The binder covered one face of a long helix and a neighbouring patch of loops on the target, a 3D domain-containing protein from Listeria.

Target sequence: MPNAASWQSDAEVNADKAAELEQQLAERNQEIERLKKQLSSSKVNTAPSIKTHWQTGEFTAYYPPTDVSEHAMQGNGITAQGDNLHKSQTCEGYQIVAAPPEIPFNTKLEIEVNGNVIRAIVRDRGGAIKGSKFDIALSDKSSATNFGRQSGKWRIIN

Starting minibinder, 64 residues: SQEAVNEALRITVELLDKFPEEFYEMSGDEAMAVTNEVFYRKTGKPVSSDEFIDVFIEAVKRAN

Structure prediction before any mutation:
């Protein structure tokens, strides 16, 4: 029940979001079908792999919570792409990160912080993860706290 | 029950498919919480947290 208590506080906010989304489902189904008819002949090209130059960024860390008293993630430690952070903080050998929506899921990055270079993959989002801010998935609260908040550099490598 | 889990999976996949812009910006924890709540509101059938974790992971796999 401890997770339920933390979830109940965020559950009231999530319940409001769910109610709004459910109401929008009925309205959007008709609009989606109309738009699909208008776009049925379009072909979407796969974007090529693009490396970018190094850019300045801000980096924090998060971790999968083990009980309701841990507020870093408030939830079950599942990324937007379905990774279970209780089992692993890597995907395909890359460090899992949360990144701004402008960077597509599965984009691979190099991140340089504190003299280290980390190869990372975008698997998650966060409300505070916008602009050039990134959140690095670590295994526990102690590791995330020790990482803290650091300035560094990043670039896309695929 | 397995019936409730199967229904949760169908509904969750539908939500992810029909509202991609909304879910694209959500963390996994937020997206899972929202989809679980929509499932519960539509059906009145709870599933356990562990069951819905598996539902959400599979739904994301199918929607991707």
């Amino acid at each position: 029940m401890p997770n339920a208590a933390s979830w109940q506080s965020d559950a009231e906010v999530n319940a409001d979001k769910a109610a709004e989304l459910e109401q929008q489902l009925a309205e959007r189904n008709q609009e989606i079908e109309r738009l699909k008819k208008q776009l049925s002949s379009s072909k979407v090209n796969t974007a090529p792999s693009i490396k970018t130059h190094w850019q300045t960024g801000e980096f924090t860390a998060y971790y999968p919570p083990t009980d309701v008293s841990e507020h870093a993630m408030q939830g079950n430690g599942i990324t937007a792409q379905g990774d279970n952070l209780h089992k692993s903080q890597t995907c395909e050998g890359y460090q899992i990160v949360a990144a701004p929506p402008e960077i597509p899921f599965n984009t691979k990055l190099e991140i340089e912080v504190n003299g280290n270079v980390i190869r990372a993959i975008v698997r998650d989002r966060g409300g505070a993860i916008k602009g050039s801010k990134f959140d690095i998935a670590l295994s526990d609260k102690s590791s995330a706290t020790n990482f803290g908040r650091q300035s560094g550099k990043w670039r896309i490598i695929n | 029950s397995q019936e409730a889990v199967n229904e949760a999976l169908r509904i969750t996949v539908e939500l992810l498919d029909k509202f991609p812009e909304e879910f694209y910006e959500m963390s996994g924890d937020e997206a899972m919480a929202v989809t679980n709540e929509v499932f519960y509101r539509k059906t009145g059938k709870p599933v356990s947290s562990d069951e819905f974790i598996d539902v959400f992971i599979e739904a994301v796999k199918r929607a991707n």

At the outset, the binder's Leu15, Phe19 and Phe23 lay along the target helix, its Tyr24 reached target Pro101, Phe105 and Arg125, and its third and fourth helices met at target Ile78. All structures and effects came from comparing computed models, and none was measured. Each round was judged against the parent sequence, the best design up to that point.

Round 1 combined Y24F and S27Q, and the variant was predicted to bind far less tightly than the parent sequence. Binder Tyr24 had hydrogen-bonded to target Arg125 and the Pro101 backbone, while Ser27 only grazed the target loops. The variant could not be placed reliably, so either the missing hydroxyl or the longer glutamine could have been responsible.

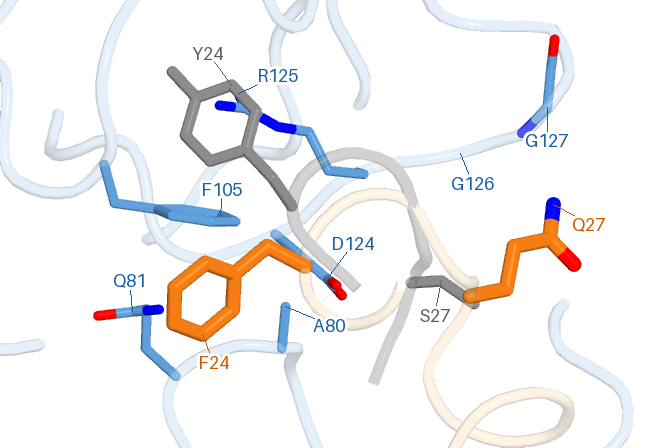
Y24F and S27Q laid onto the parent pose, with old side chains gray, new ones orange, and target residues including Phe105 and Arg125 blue. Only one of the repeated predictions is pictured each time, with dashes for its possible hydrogen bonds; the text goes by what most predictions agree on, which may be fewer bonds.

In round 2, with F19W and I57K, the binder's predicted hold was much weaker. Its loop residue Phe19 had rested on target Leu21, Gln24 and Leu25, and Ile57 in helix 4 on target Ile78. No dependable pose emerged; a bulkier ring or a charge may have disturbed these largely nonpolar contacts.

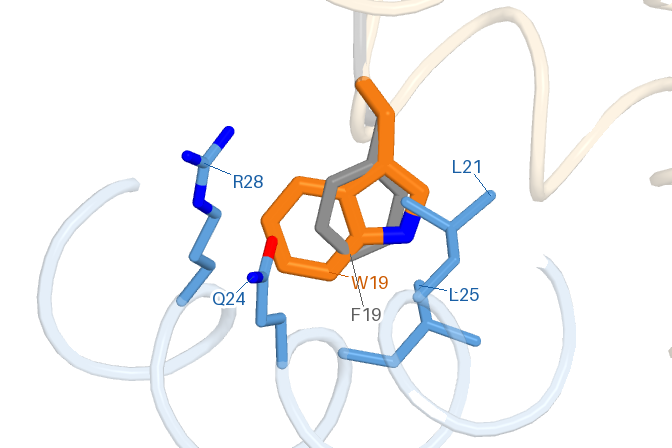
F19W laid onto the parent pose beside target Leu21, Gln24 and Leu25.

E22N and D29Y, in round 3, severely impaired the modelled binding. Binder Glu22 had touched target Leu21, and Asp29 had lain against target Gly75, hydrogen-bonding to the Asn76 backbone. Tyrosine may have been too large for that spot, but the variant's placement was too uncertain to tell.

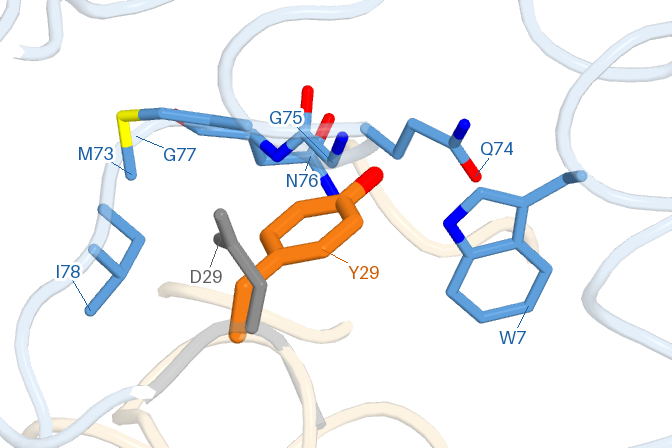
D29Y laid onto the parent pose near target Gly75 and Asn76.

Introducing F19Y and E22A in round 4 raised the predicted affinity. The binder shifted, and Tyr19 hydrogen-bonded to target Glu22 while lying against Leu25, Ala26 and Asn29. Binder Ala22 settled against target Arg28 and Asn29, and the backbone at binder positions 21 and 22 hydrogen-bonded to that asparagine. The added hydroxyl and smaller side chain plausibly favored this seating together. Both changes were carried forward.

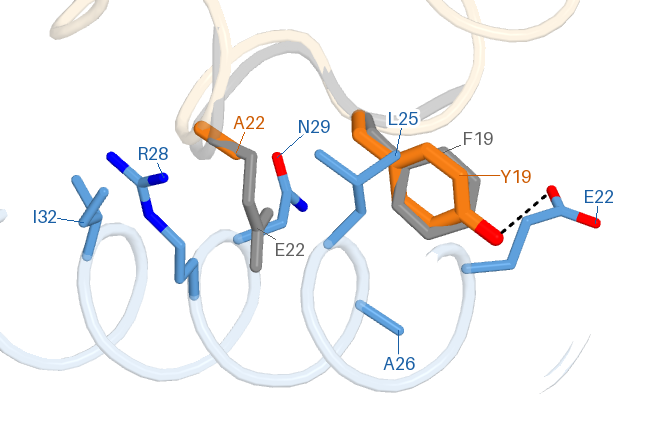
F19Y and E22A near target Glu22, Leu25 and Asn29, with the old binder laid onto the new pose.

Round 5's D17R and Y24D were expected to improve binding. Binder position 17 made no steady contact before or after. Asp24 kept the tyrosine's contact with target Phe105 and its backbone hydrogen bond to Arg125, and added salt bridges to Lys36 and Arg125, suggesting that an acid suited this basic corner. A close approach of binder Arg41 to the like-charged target Lys17 also disappeared. Both changes joined the parent sequence.

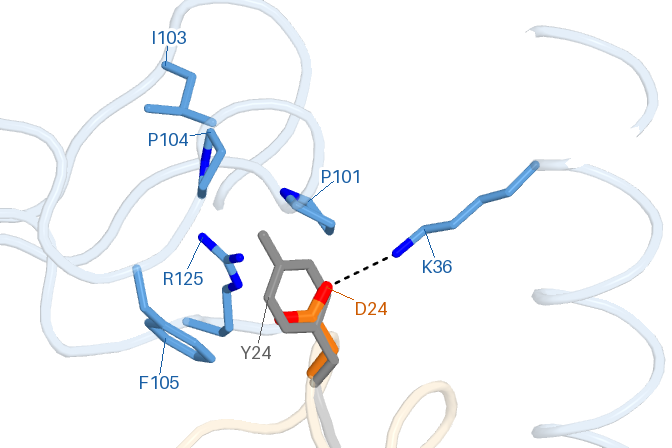
Y24D among target Lys36, Phe105 and Arg125.

With E21L and V38I, the round 6 variant was predicted to bind more tightly than the parent sequence. Binder Leu21 kept the glutamate's contacts with target Asn29, Ile32 and Glu33, while Ile38, like the valine, leaned on target Leu21. Extra nonpolar surface may have helped, but the contacts did not clearly explain the gain, since binder positions 21 and 24 both lost salt bridges to target Lys36. Both changes were kept.

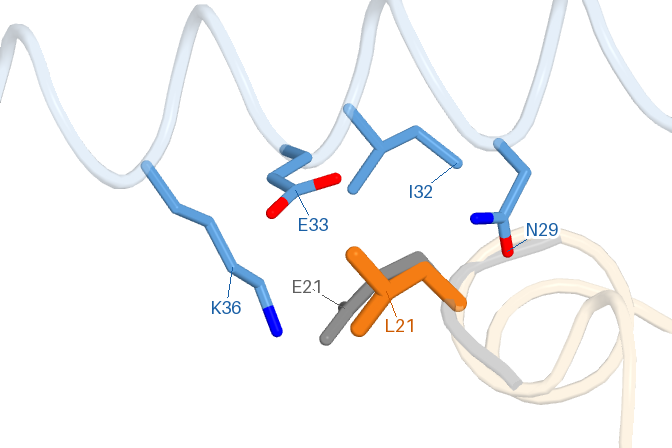
E21L beside target Asn29, Ile32, Glu33 and Lys36.

In round 7, with D29E and F56Y, the modelled hold was about unchanged. Binder Glu29 gained a hydrogen bond to the target backbone at Asn76, and Tyr56 one at Ala80, while binder Val34 lost touch with target Leu25. The new bonds may only have repaid the cost of displacing water. The parent sequence stayed.

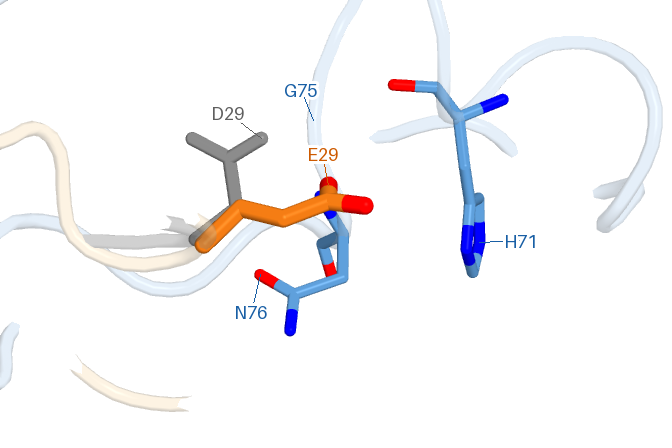
D29E beside target His71, Gly75 and Asn76.

P20Y and D24A, in round 8, were predicted to impair binding greatly, and no trustworthy pose resulted. Binder Pro20 had only brushed target Asn29, whereas Asp24 had engaged target Phe105 and Arg125. Losing the acid was a plausible cause, though replacing proline could also have unsettled the start of helix 2.

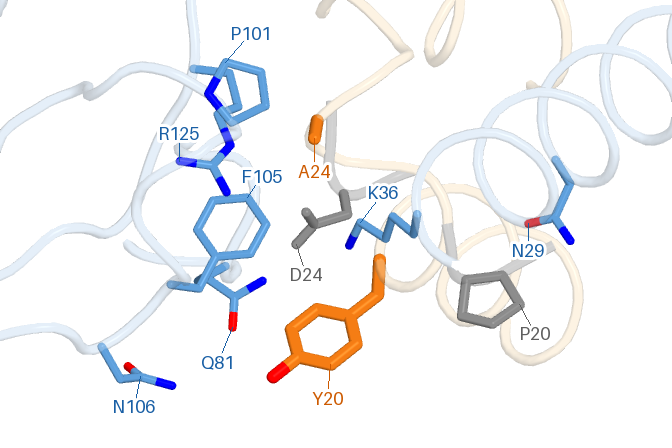
P20Y and D24A laid onto the parent pose near target Asn29, Phe105 and Arg125.

Introducing G28N and I57Y in round 9 sharply lowered the predicted affinity. The binder moved: position 28 lost its backbone hydrogen bond to target Asp124, and position 57 left target Ile78 and Gly82. Contacts from binder Glu25, Asp29 and Met32 went too. Either larger side chain might have pushed the binder off the loops.

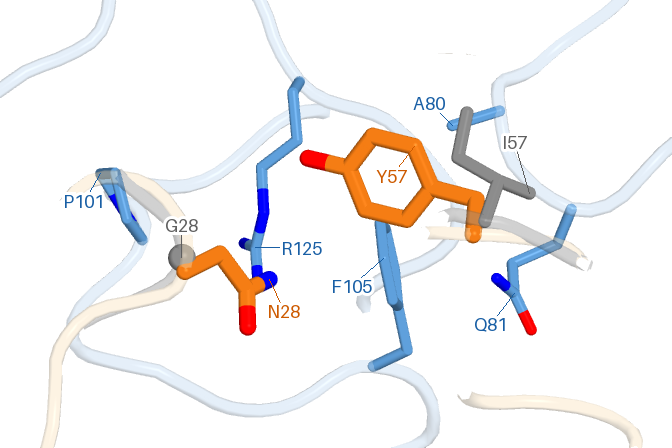
G28N and I57Y near target Ala80, Gln81 and Arg125, with the old binder laid onto the new pose.

Round 10's E25A and V34I were expected to leave binding much as it was. Binder Ala25 still touched target Pro101 but gave up Ile32 and the salt bridge to Arg28, while binder Ile34 reached target Leu21 as well as Leu25. Both effects may have been small, and neither change was kept.

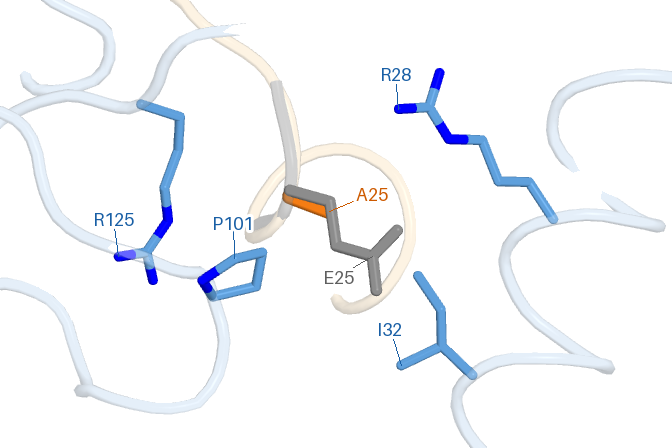
E25A beside target Arg28, Ile32 and Pro101.

Carrying D29N and M32I, the round 11 variant was predicted to bind about as tightly as the parent sequence, which was retained. In binder helix 3, Asn29 still met target Gly75 and Ile32 still met target Ile78. Apparently neither contact required the original charge or shape.

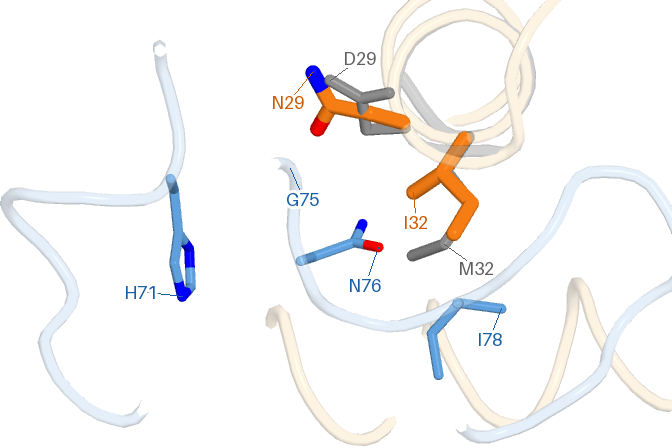
D29N and M32I near target Gly75, Asn76 and Ile78.

In round 12, with L21E and E25D, the computed hold was essentially the same. Binder Glu21 and Asp24 regained salt bridges to target Lys36. Binder Asp25 left target Pro101 but paired with Lys130 as well as Arg28. Such ion pairs often yield little when exposed to water, which may explain the tie. Neither change was adopted.

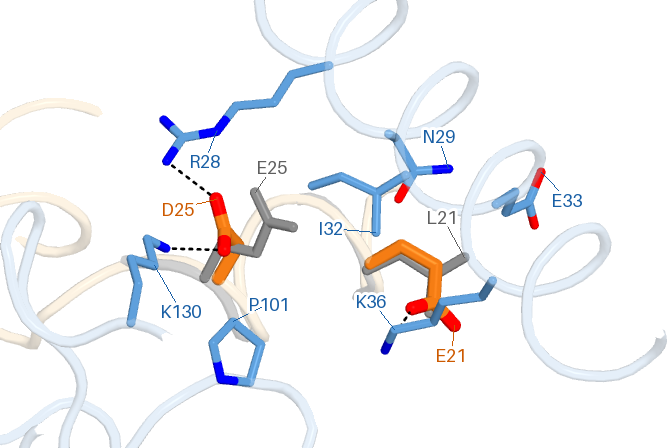
L21E and E25D among target Arg28, Lys36 and Lys130.

L15R and I38L, in round 13, badly impaired the computed binding. Binder Leu15 had rested against target Glu22, and Ile38 against target Leu21. With no reliable model of the complex, the cause stayed open: a long charged side chain or altered branching could have spoiled the fit along the target helix.

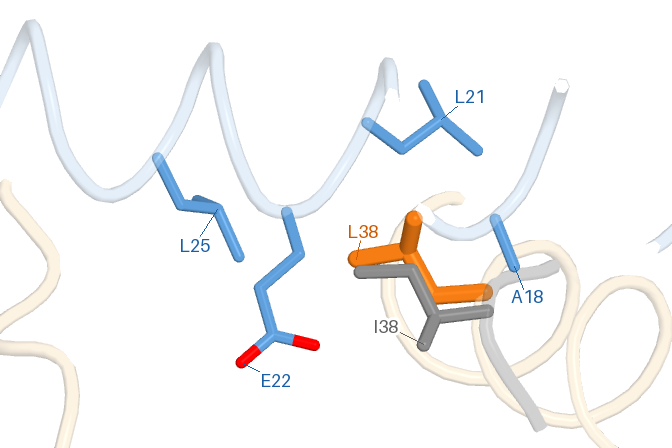
I38L laid onto the parent pose beside target Ala18, Leu21 and Leu25.

Introducing L21S and G28Q in round 14 lowered the predicted affinity by a wide margin. Binder Ser21 formed hydrogen bonds to target Glu33 and Lys36, but Gln28 lost the backbone bond to target Asp124, and binder Asp24 came away from target Phe105 and Arg125. As in round 9, a side chain at position 28 may have blocked close approach.

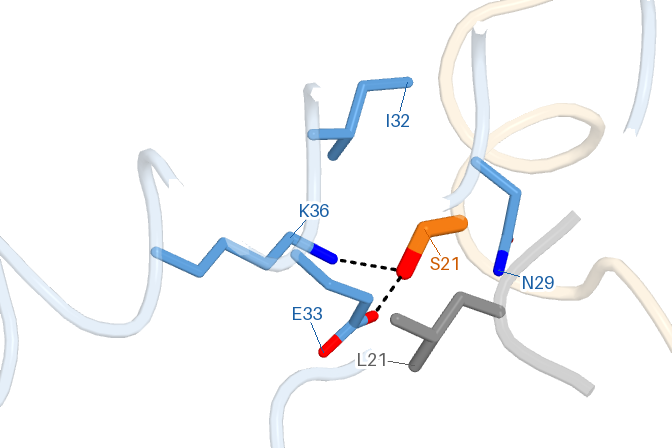
L21S beside target Asn29, Glu33 and Lys36.

Round 15's A22K and S27L were expected to weaken binding greatly. Binder Ala22 had sat against target Arg28 and Asn29, and Ser27 had skimmed the target loops. Lysine near an arginine, or leucine in a narrow gap, could have been unfavorable, but there was no credible pose to check.

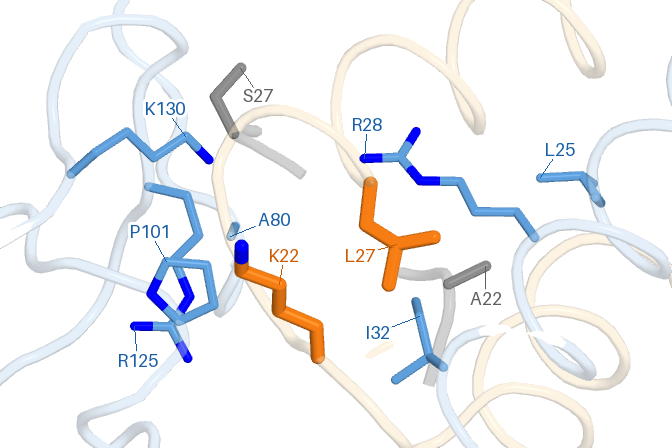
A22K and S27L laid onto the parent pose near target Arg28, Ala80 and Arg125.

In round 16, with E25A and M32I, the predicted hold was roughly unchanged. Binder Ala25 again lacked the salt bridge to target Arg28, Ile32 maintained contact with target Ile78, and Ser27 settled against target Arg125. Together with round 10, this suggested that the bridge was dispensable. The parent sequence stood.

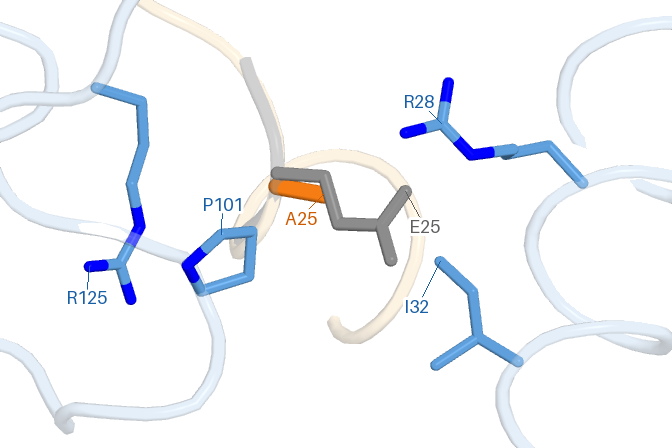
E25A near target Arg28, Pro101 and Arg125.

P20R and D29N, in round 17, made little difference to predicted binding and were not kept. Binder Arg20 stayed at the fringe of target Asn29, and binder Asn29 stayed on target Gly75. Binder Asp24 lost its salt bridge to target Arg125, so that pairing alone seemed not to be essential.

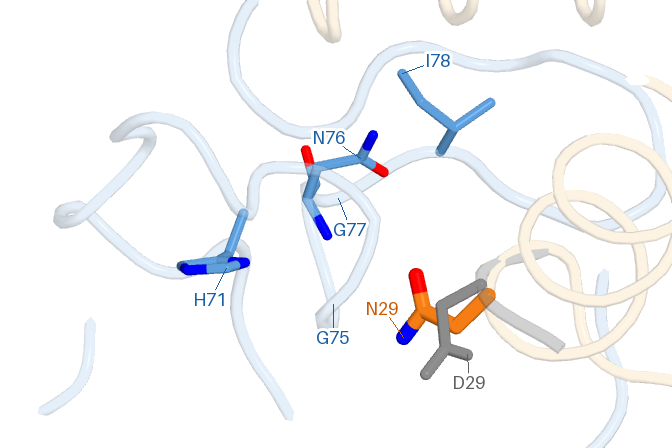
D29N beside target His71, Gly75 and Asn76.

The best design overall came from round 6. It carried D17R, F19Y, E21L, E22A, Y24D and V38I, and was predicted to bind far better than the start, with a confidently modelled interface.

Final sequence: SQEAVNEALRITVELLRKYPLAFDEMSGDEAMAVTNEIFYRKTGKPVSSDEFIDVFIEAVKRAN

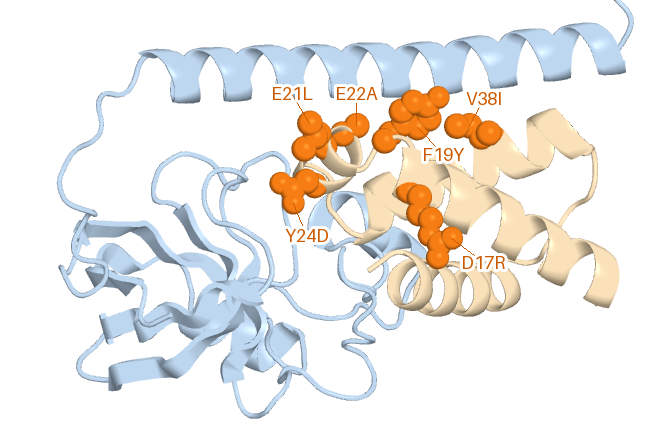
The whole final complex, with the target pale blue, the binder pale orange and side chains that differ from the start as orange spheres.

Because changes came in pairs, preferences at single positions remained inferences. Along the target helix, the predictions favored a hydrogen-bonding aromatic at binder position 19, a small residue at 22 with the backbone close to target Asn29, and nonpolar side chains at 15, 34 and 38. Position 21 accepted leucine or glutamate. Against the loops, they favored an acid at binder position 24 facing target Arg125, glycine at 28 beside target Asp124, and a hydrophobic cluster from 32, 53, 56 and 57 around target Ile78.

Binder positions 25, 29 and 32 tolerated modest substitutions, and further salt bridges or hydrogen bonds did not reliably help. The predictions argued against enlarging Ser27 or Gly28, removing the polar group at 24, putting tryptophan at 19, tyrosine at 29 or 57 or leucine at 38, and placing a positive charge at 15, 22 or 57.